The target was a helix-turn-helix domain-containing protein. Its binding site spanned several helices and adjoining loops, where nonpolar patches lay among acidic and basic side chains.

Target sequence: MNAALFTHSELLACEGLGLAPILMRKDEIINLKTAVHVTGRSEKTIRNWCKEFGIGVQPCPGAPLEISAPALEMVRHGDVAALELLREGKRNHPRVRRVFEHLGLP

The starting design was a 78-residue minibinder that met the site with two helices: SNLTPEQARFYSELQGRLAHGFNQNARILNYLDRWRRRREAAGSPPEDVRDVKEAMERTRAKMEILRAALRFLAMLLA

Folding the sequences together gives this model.
């Protein structure tokens, strides 16, 4: 029997093991129209990526979707390893930096 | 072993959120695995794929914890 025992605190902490939203600086945020333009992908695809990879968020109901440009670029190129480093806040990691430099971001 | 109705609702909703998190990680693992396979098939040096393999291991570890928590919640809610 391999059943684990969990405390209440441990169960709550497991919520952090899902995909956290990407934290974004102001100059990294793009809207849905711009995301469609730069990727050549449909609005449906971009919305699916925001849901499945956590790269965009609506700040409140009815607000425009805010999307991380560097995260979008990582998803578009299939560089999921870079995306997870970015999610962990490792902005100085070379794999993350090359995407930021490509986009002209600090 | 008896949860109040409020406790049962809370843990049932938590179970749904953890299941979603597990599925998100499973999708990530699949993308990482496809990328890794492509790089290895191309003959890439081991260091070029190391970041991907490390990300896969971290993702697997998260999934194992989530799986165990989901099994615990299933028992708790039974």
């Amino acid at each position: 029997m391999n059943a684990a025992l969990f405390t209440h605190s441990e169960l709550l902490a497991c919520e952090g093991l899902g995909l956290a939203p990407i934290l974004m600086r102001k100059d990294e945020i793009i809207n849905l129209k711009t995301a469609v333009h730069v990727t050549g992908r449909s609005e449906k695809t971009i919305r699916n990526w925001c849901k499945e990879f956590g790269i965009g968020v609506q700040p409140c109901p009815g607000a425009p979707l805010e999307i991380s440009a560097p995260a979008l670029e990582m998803v578009r190129h299939g560089d999921v390893a870079a995306l997870e480093l970015l999610r962990e806040g490792k902005r100085n990691h070379p794999r993350v930096r090359r995407v930021f430099e490509h986009l002209g971001l600090p | 072993s008896n949860l109040t109705p409020e406790q049962a609702r809370f843990y049932s909703e938590l179970q749904g959120r953890l299941a979603h998190g597990f599925n998100q990680n499973a999708r990530i693992l699949n993308y990482l695995d496809r990328w890794r396979r492509r790089r290895e098939a191309a003959g890439s040096p081991p260091e070029d794929v190391r970041d991907v393999k490390e990300a896969m291991e971290r993702t697997r570890a998260k999934m194992e914890i989530l799986r165990a928590a989901l099994r615990f919640l299933a028992m708790l809610l039974a």

All structures and effects on binding described here were computed, not measured, and may be mistaken. Each mutant was compared with the reference, meaning the best design up to that point, beginning with the starting design.

## Mutant 1: position 31

The substitution of tyrosine 31 to histidine, in the binder's first helix, was computed to be favorable. Tyr31 had rested against target Phe53 and Val80. The smaller His31 ring kept both contacts and added a hydrogen bond to target Glu52, so it probably suited a spot where nonpolar surface borders a carboxylate. This mutant became the reference.

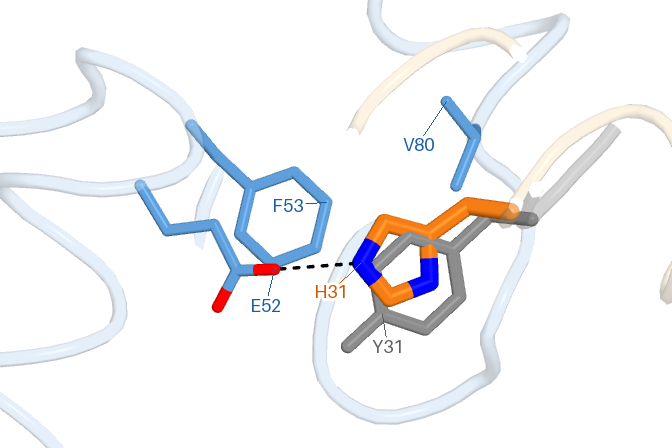
Tyrosine 31 (gray) to histidine (orange), with target Glu52, Phe53 and Val80 in blue. Here and below, any dashes link polar atoms that lie close in one sampled model; the text follows the consensus of the predictions, so the two can differ.

## Mutant 2: position 35

Changing tryptophan 35 to glutamine, one turn along the same helix, was computed to be strongly favorable. Trp35 had lain against target loop residues Gly78 and Asp79, whereas Gln35 hydrogen-bonded to Asp79 and to the backbone of target Val80 and Ala81. A slim amide that both donates and accepts hydrogen bonds plausibly fitted this junction of loop and helix better than a bulky indole. Nearby, binder Arg38 gained a hydrogen bond to the Gly78 backbone, and binder Arg39 a salt bridge with Asp79. Gln35 was carried forward with His31.

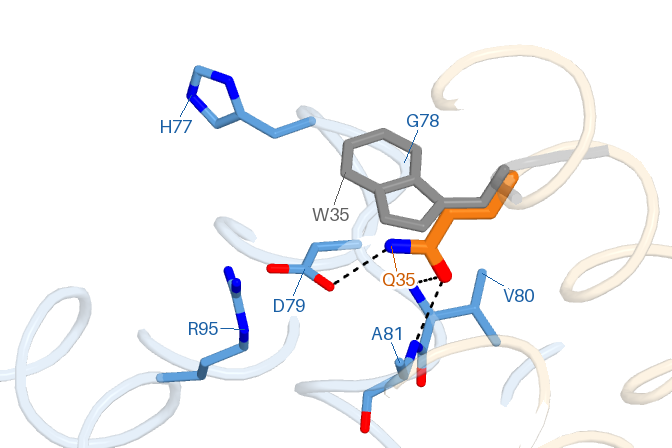
Tryptophan 35 to glutamine, with target His77 through Ala81 and Arg95.

## Mutant 3: position 31

Returning histidine 31 to tyrosine, now alongside Gln35, was computed to be strongly unfavorable. Tyr31 gave up the hydrogen bond to target Glu52 and bonded instead to the backbone of target Val75 and Gly78. Binder Gln35 lost its hydrogen bond to target Asp79, and binder Ile28 and Leu32 lost contact with target Glu84 and Ala81, respectively. The longer ring apparently made its own bonds at its neighbors' expense. His31 was retained.

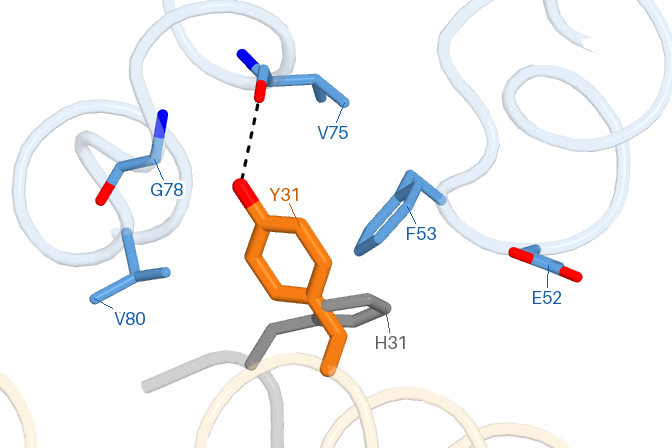
Histidine 31 to tyrosine, among target Glu52, Phe53, Val75, Gly78 and Val80.

## Mutant 4: position 62

In the second helix, lysine 62 to tyrosine had a strongly unfavorable computed effect. Tyr62 kept the lysine's contact with target Leu17 and added a hydrogen bond to its backbone. The first helix, however, changed partners: despite some new packing there, binder Tyr11 parted from target His8, and binder Leu18 from target Glu15. A rigid ring in place of a flexible chain may have shifted how the whole binder sat. The reference kept Lys62.

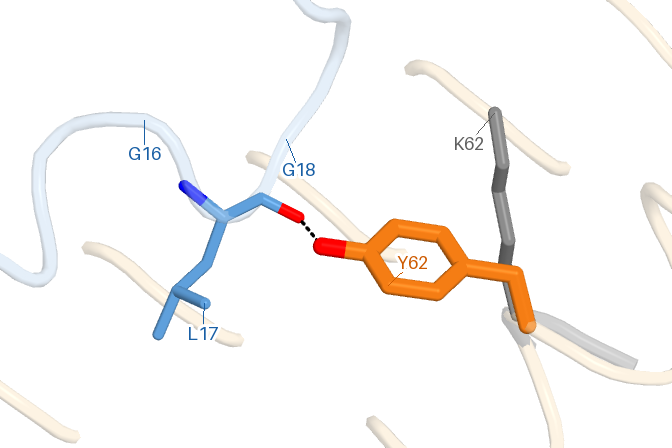
Lysine 62 to tyrosine near target Gly16, Leu17 and Gly18, with the earlier binder superimposed on the new pose.

## Mutant 5: position 76

Leucine 76 to valine, near the end of the second helix, was computed to be neutral. Neither side chain touched the target consistently, so shortening it presumably had little to alter at the interface. The substitution was not kept.

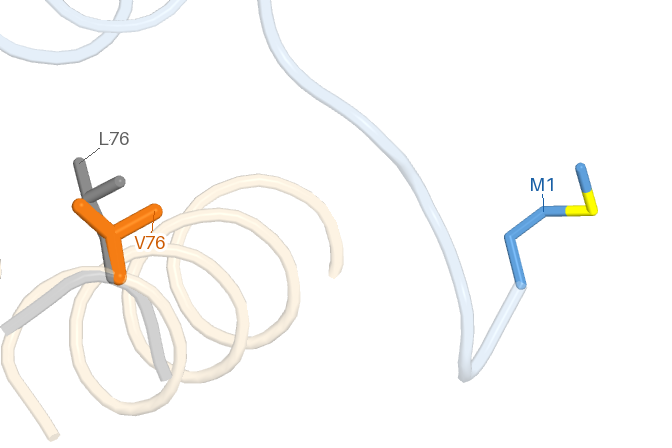
Leucine 76 to valine, shown with target Met1.

## Mutant 6: positions 39 and 55

Together, arginine 39 to glutamate in the first helix and alanine 55 to isoleucine in the second were computed to be favorable. Arg39 had paired with target Asp79 while lying near the like charge of target Arg95. Glu39 reversed this arrangement, pairing with Arg95 and lying near Asp79. Ala55 had reached only target Ala81, but the larger Ile55 also covered target Glu84 and Leu85.

Elsewhere, binder Ile28 gained contact with target Val80, and binder Asp48 exchanged its salt bridge with Arg95 for a hydrogen bond through its own backbone. Fuller packing at position 55 was a plausible source of the gain, although neither substitution was tested alone. Both entered the reference.

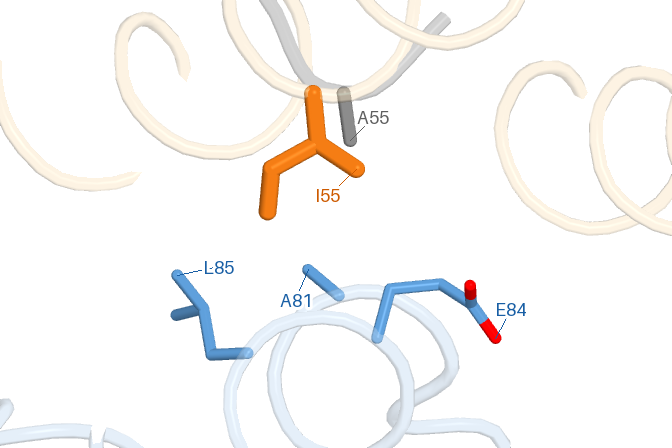
Alanine 55 to isoleucine, with target Ala81, Glu84 and Leu85.

## Mutant 7: position 51

No clear change was computed for aspartate 51 to glutamate in the second helix. Asp51 had only grazed target His93 and Arg95. Longer by one methylene, Glu51 formed a hydrogen bond with the first and a salt bridge with the second. The cost of ordering and desolvating a charged side chain may have offset these bonds, and Asp51 stayed.

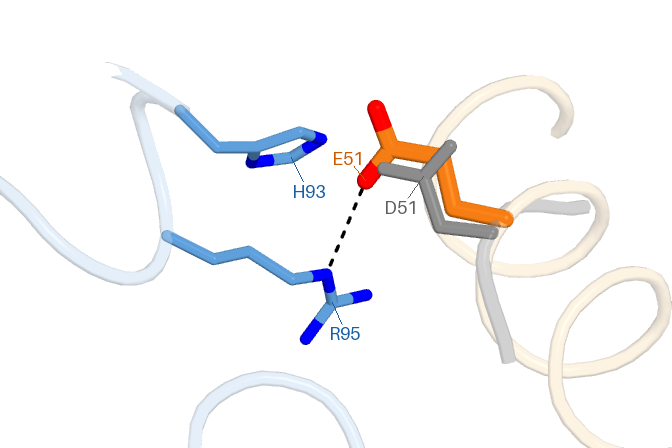
Aspartate 51 to glutamate, beside target His93 and Arg95.

## Mutant 8: position 75

Methionine 75 to arginine, late in the second helix, was computed to make little difference. Met75 had brushed target Asn2, while Arg75 lay against target Ala3 and hydrogen-bonded to the backbone of target Ala4. Chain ends are often mobile, which could explain why contacts there added little. The reference was unchanged.

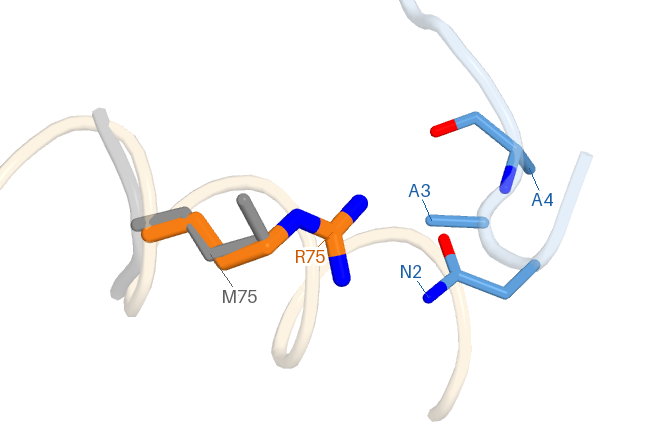
Methionine 75 to arginine, with target Asn2, Ala3 and Ala4.

## Mutant 9: position 11

The computed effect of tyrosine 11 to threonine, early in the first helix, was negligible. Tyr11 had hydrogen-bonded to target His8 and rested on both it and target Leu11. Thr11 made no lasting contact, and binder Phe10 also lost touch with target Leu12. The contacts did not explain why these losses were tolerated. Tyr11 remained in the reference.

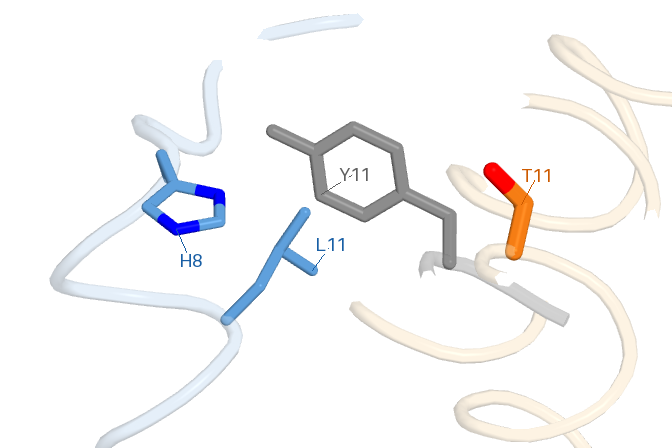
Tyrosine 11 to threonine, with target His8 and Leu11.

## Mutant 10: positions 28 and 49

Combining isoleucine 28 to methionine in the first helix with valine 49 to isoleucine in the second was computed to be neutral. Ile28 had nestled among target Leu19, Phe53, Val80 and Glu84. Met28 reached all but Val80, and this flexible, nonpolar chain seemed an adequate stand-in. Position 49 had no persistent target contact in either form. Neither substitution was kept.

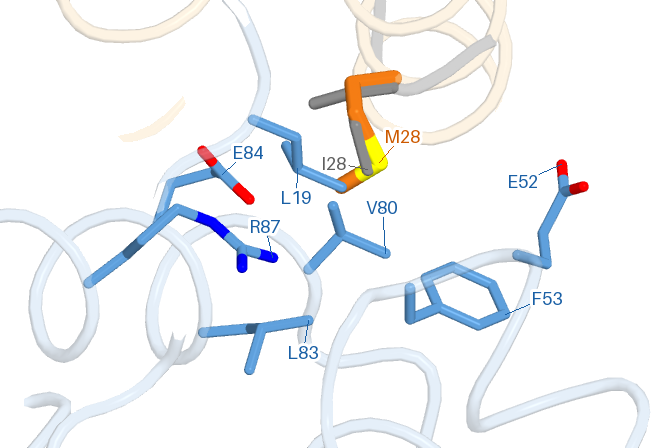
Isoleucine 28 to methionine, among target residues including Leu19, Phe53, Val80 and Glu84.

## Mutant 11: positions 28 and 72

Isoleucine 28 to tyrosine, paired with phenylalanine 72 to tryptophan in the second helix, was computed to be unfavorable. Tyr28 lost contact with target Phe53, extended to target Leu83 and hydrogen-bonded to target Glu84 and Arg87. Trp72 kept the phenylalanine's contacts with target Leu5, Phe6 and Leu11 and added target Ala4. A large, polar-tipped ring may have fitted poorly in the mostly nonpolar hollow around position 28, but the two effects could not be separated. The reference stood.

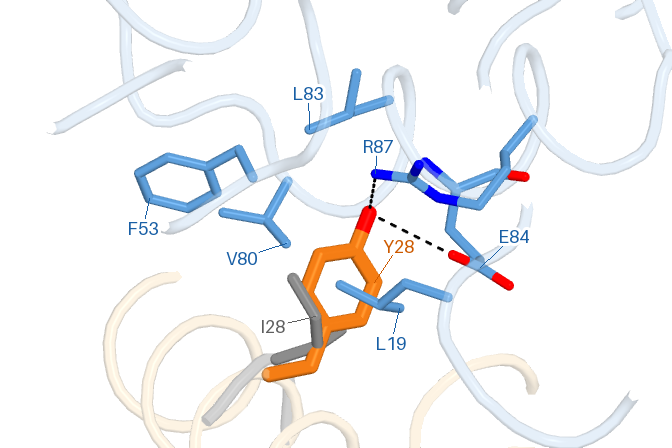
Isoleucine 28 to tyrosine, with target Leu19, Phe53, Val80, Leu83, Glu84 and Arg87.

## Mutant 12: positions 39 and 68

Glutamate 39 to methionine and alanine 68 to glutamine, one in each helix, were jointly computed to have no appreciable effect. Met39 only skimmed target Arg95, so both that salt bridge and the like-charge approach to target Asp79 disappeared. Binder Asp48 also lost its backbone bond to Arg95. Gln68 kept the alanine's contact with target Phe6 and reached target Ala4. Losses and gains may have balanced, and the Glu39 salt bridge appeared dispensable in this setting. The pair was not carried forward.

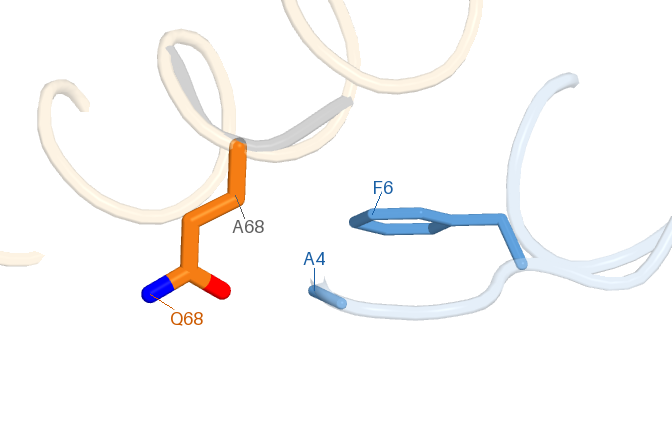
Alanine 68 to glutamine, beside target Ala4 and Phe6.

## Mutant 13: position 72

Phenylalanine 72 to histidine was computed to be neither favorable nor unfavorable. His72 lay against target Leu5, Phe6 and Leu11, as Phe72 had, and added a hydrogen bond to the Phe6 backbone. That bond perhaps compensated for placing a more polar ring on a nonpolar patch. Phe72 was retained.

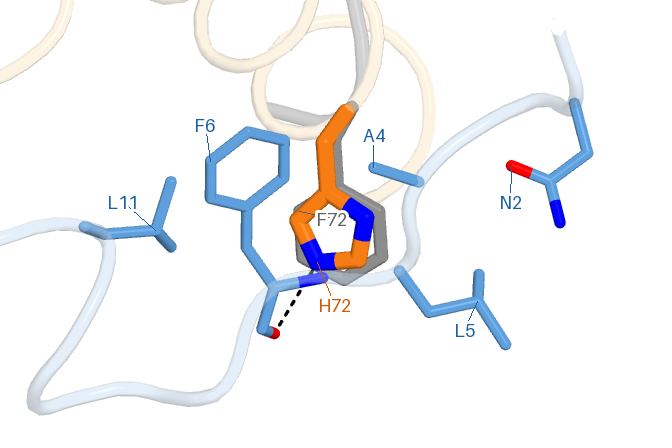
Phenylalanine 72 to histidine, with target Asn2, Ala4, Leu5, Phe6 and Leu11.

## Mutant 14: position 28

On its own, isoleucine 28 to methionine was computed to be neutral. Met28 again preserved the contacts with target Leu19, Phe53 and Glu84 while missing target Val80. This agreed with mutant 10 and suggested that the hollow accepted either shape of medium-sized nonpolar side chain. The reference kept Ile28.

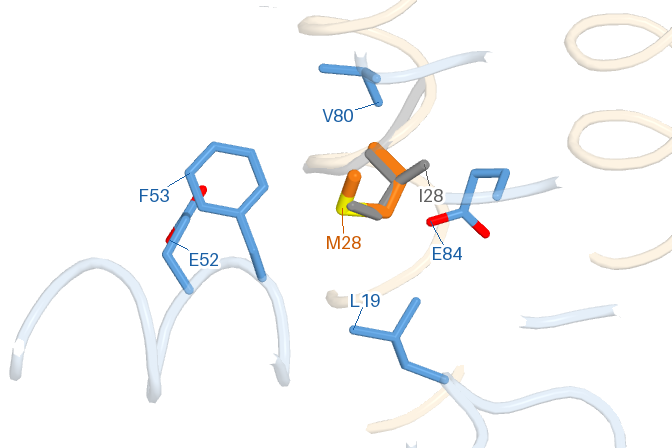
Isoleucine 28 to methionine, with target Leu19, Glu52, Phe53, Val80 and Glu84.

## Mutant 15: position 72

Changing phenylalanine 72 to serine left predicted binding about the same. Ser72 gave up target Leu5 and Leu11, stayed against target Phe6, and touched target Ala3, hydrogen-bonding to its backbone. Binder Ala69 gained contact with target Cys14, while binder Tyr11 lost target Leu11. An aromatic ring therefore did not seem necessary at this edge of the site. Ser72 was not adopted.

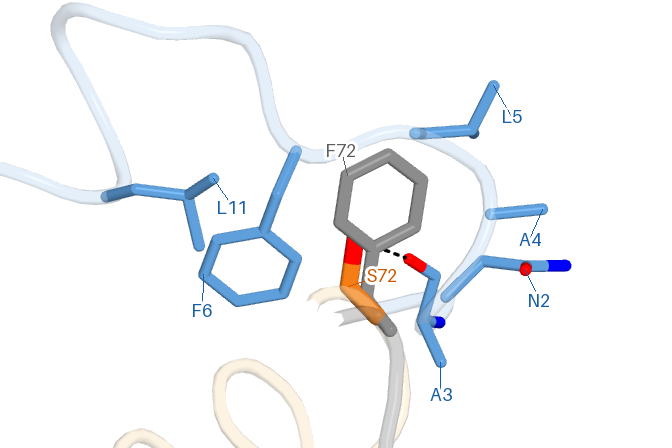
Phenylalanine 72 to serine, with target Asn2 through Phe6 and Leu11.

## Mutant 16: position 11

For tyrosine 11 to leucine, the computed outcome was essentially unchanged. The new leucine maintained none of the tyrosine's contacts with target His8 and Leu11. As threonine had behaved similarly, those contacts probably contributed little, and their loss alone was unlikely to account for the outcome of mutant 4. Tyr11 stayed.

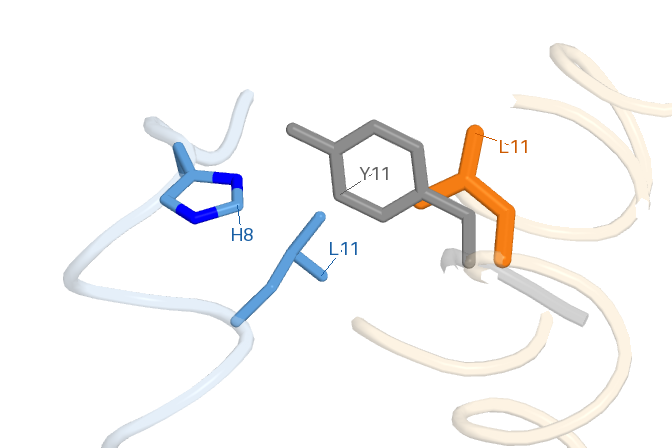
Binder tyrosine 11 to leucine, with target His8 and Leu11.

## Mutant 17: position 71

Arginine 71 to glutamine, in the second helix, was computed to be inconsequential. Arg71 had leaned on target Asn2, whereas the shorter, uncharged Gln71 found no regular partner. This again suggested that the start of the target chain offered little. The reference was unchanged.

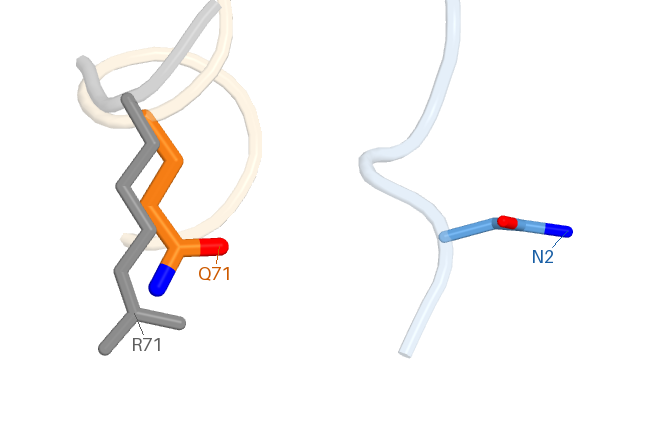
Arginine 71 to glutamine, shown with target Asn2.

## Mutant 18: positions 10 and 48

Phenylalanine 10 to asparagine in the first helix, together with aspartate 48 to glutamate in the second, was computed to be neutral. Asn10 lost the ring's packing against target His8 and Leu12. Glu48 kept the bond from its backbone to target Arg95 and reached far enough to form a salt bridge with target Arg98. The two effects may have cancelled, or both may have been small. Neither substitution was kept.

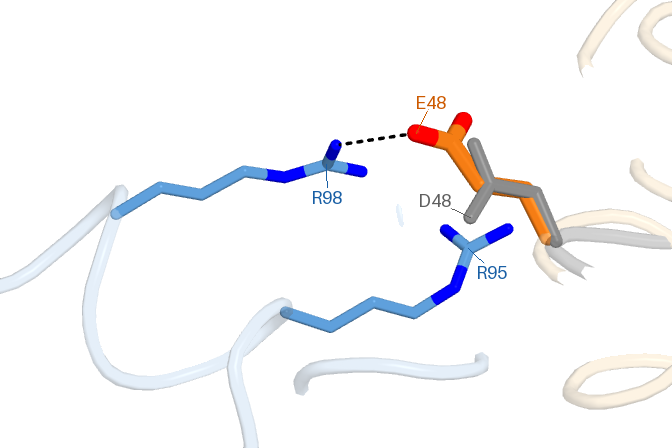
Aspartate 48 to glutamate, with target Arg95 and Arg98.

## Final design

The best design overall was mutant 6, which differed from the start by His31, Gln35, Glu39 and Ile55. Its binding was computed to be far more favorable than that of the starting design, and its interface was predicted with confidence.

Final sequence: SNLTPEQARFYSELQGRLAHGFNQNARILNHLDRQRRREEAAGSPPEDVRDVKEIMERTRAKMEILRAALRFLAMLLA

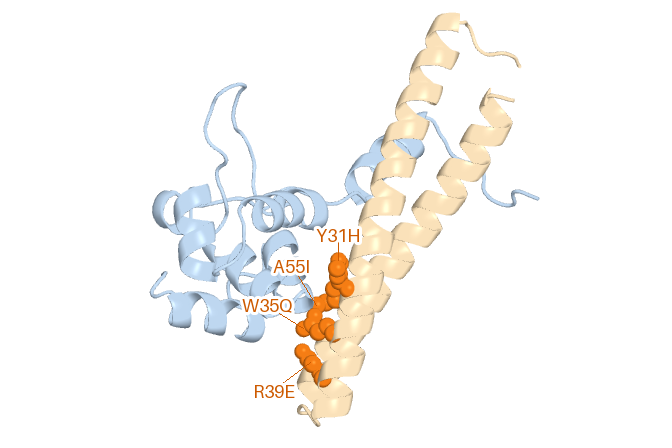
The final complex, with the target in pale blue, the binder in pale orange and the side chains that differ from the start as orange spheres.

## What the predictions favored

The clearest preferences lay where the binder's first helix met target Glu52, Phe53 and the stretch from Gly78 to Ala81. There the predictions favored moderately sized hydrogen-bonding side chains: histidine over tyrosine at position 31, and glutamine over tryptophan at 35. Beside them, position 28 was served equally by isoleucine or methionine. Isoleucine at 55, covering target Ala81, Glu84 and Leu85, was favored in combination with glutamate at 39, where either charge met both an attractive and a repulsive neighbor.

Binder Leu14, Leu18, Ile65, Leu66 and Leu73 covered the nonpolar surface of target Leu11, Cys14 and Leu17, while binder Arg17 and Arg58 paired with target Glu15 and Glu88, though none of these positions was varied. Binder positions 11 and 72 tolerated very different side chains, and extra polar bonds from 51 or 75 brought no computed benefit.

The predictions argued against tyrosine at 31 or 62, tryptophan at 35, and the pairing of tyrosine at 28 with tryptophan at 72, even where these rings made new hydrogen bonds. They favored a binder with compact polar groups at 31 and 35, flanked by aliphatic packing that left neighboring contacts intact.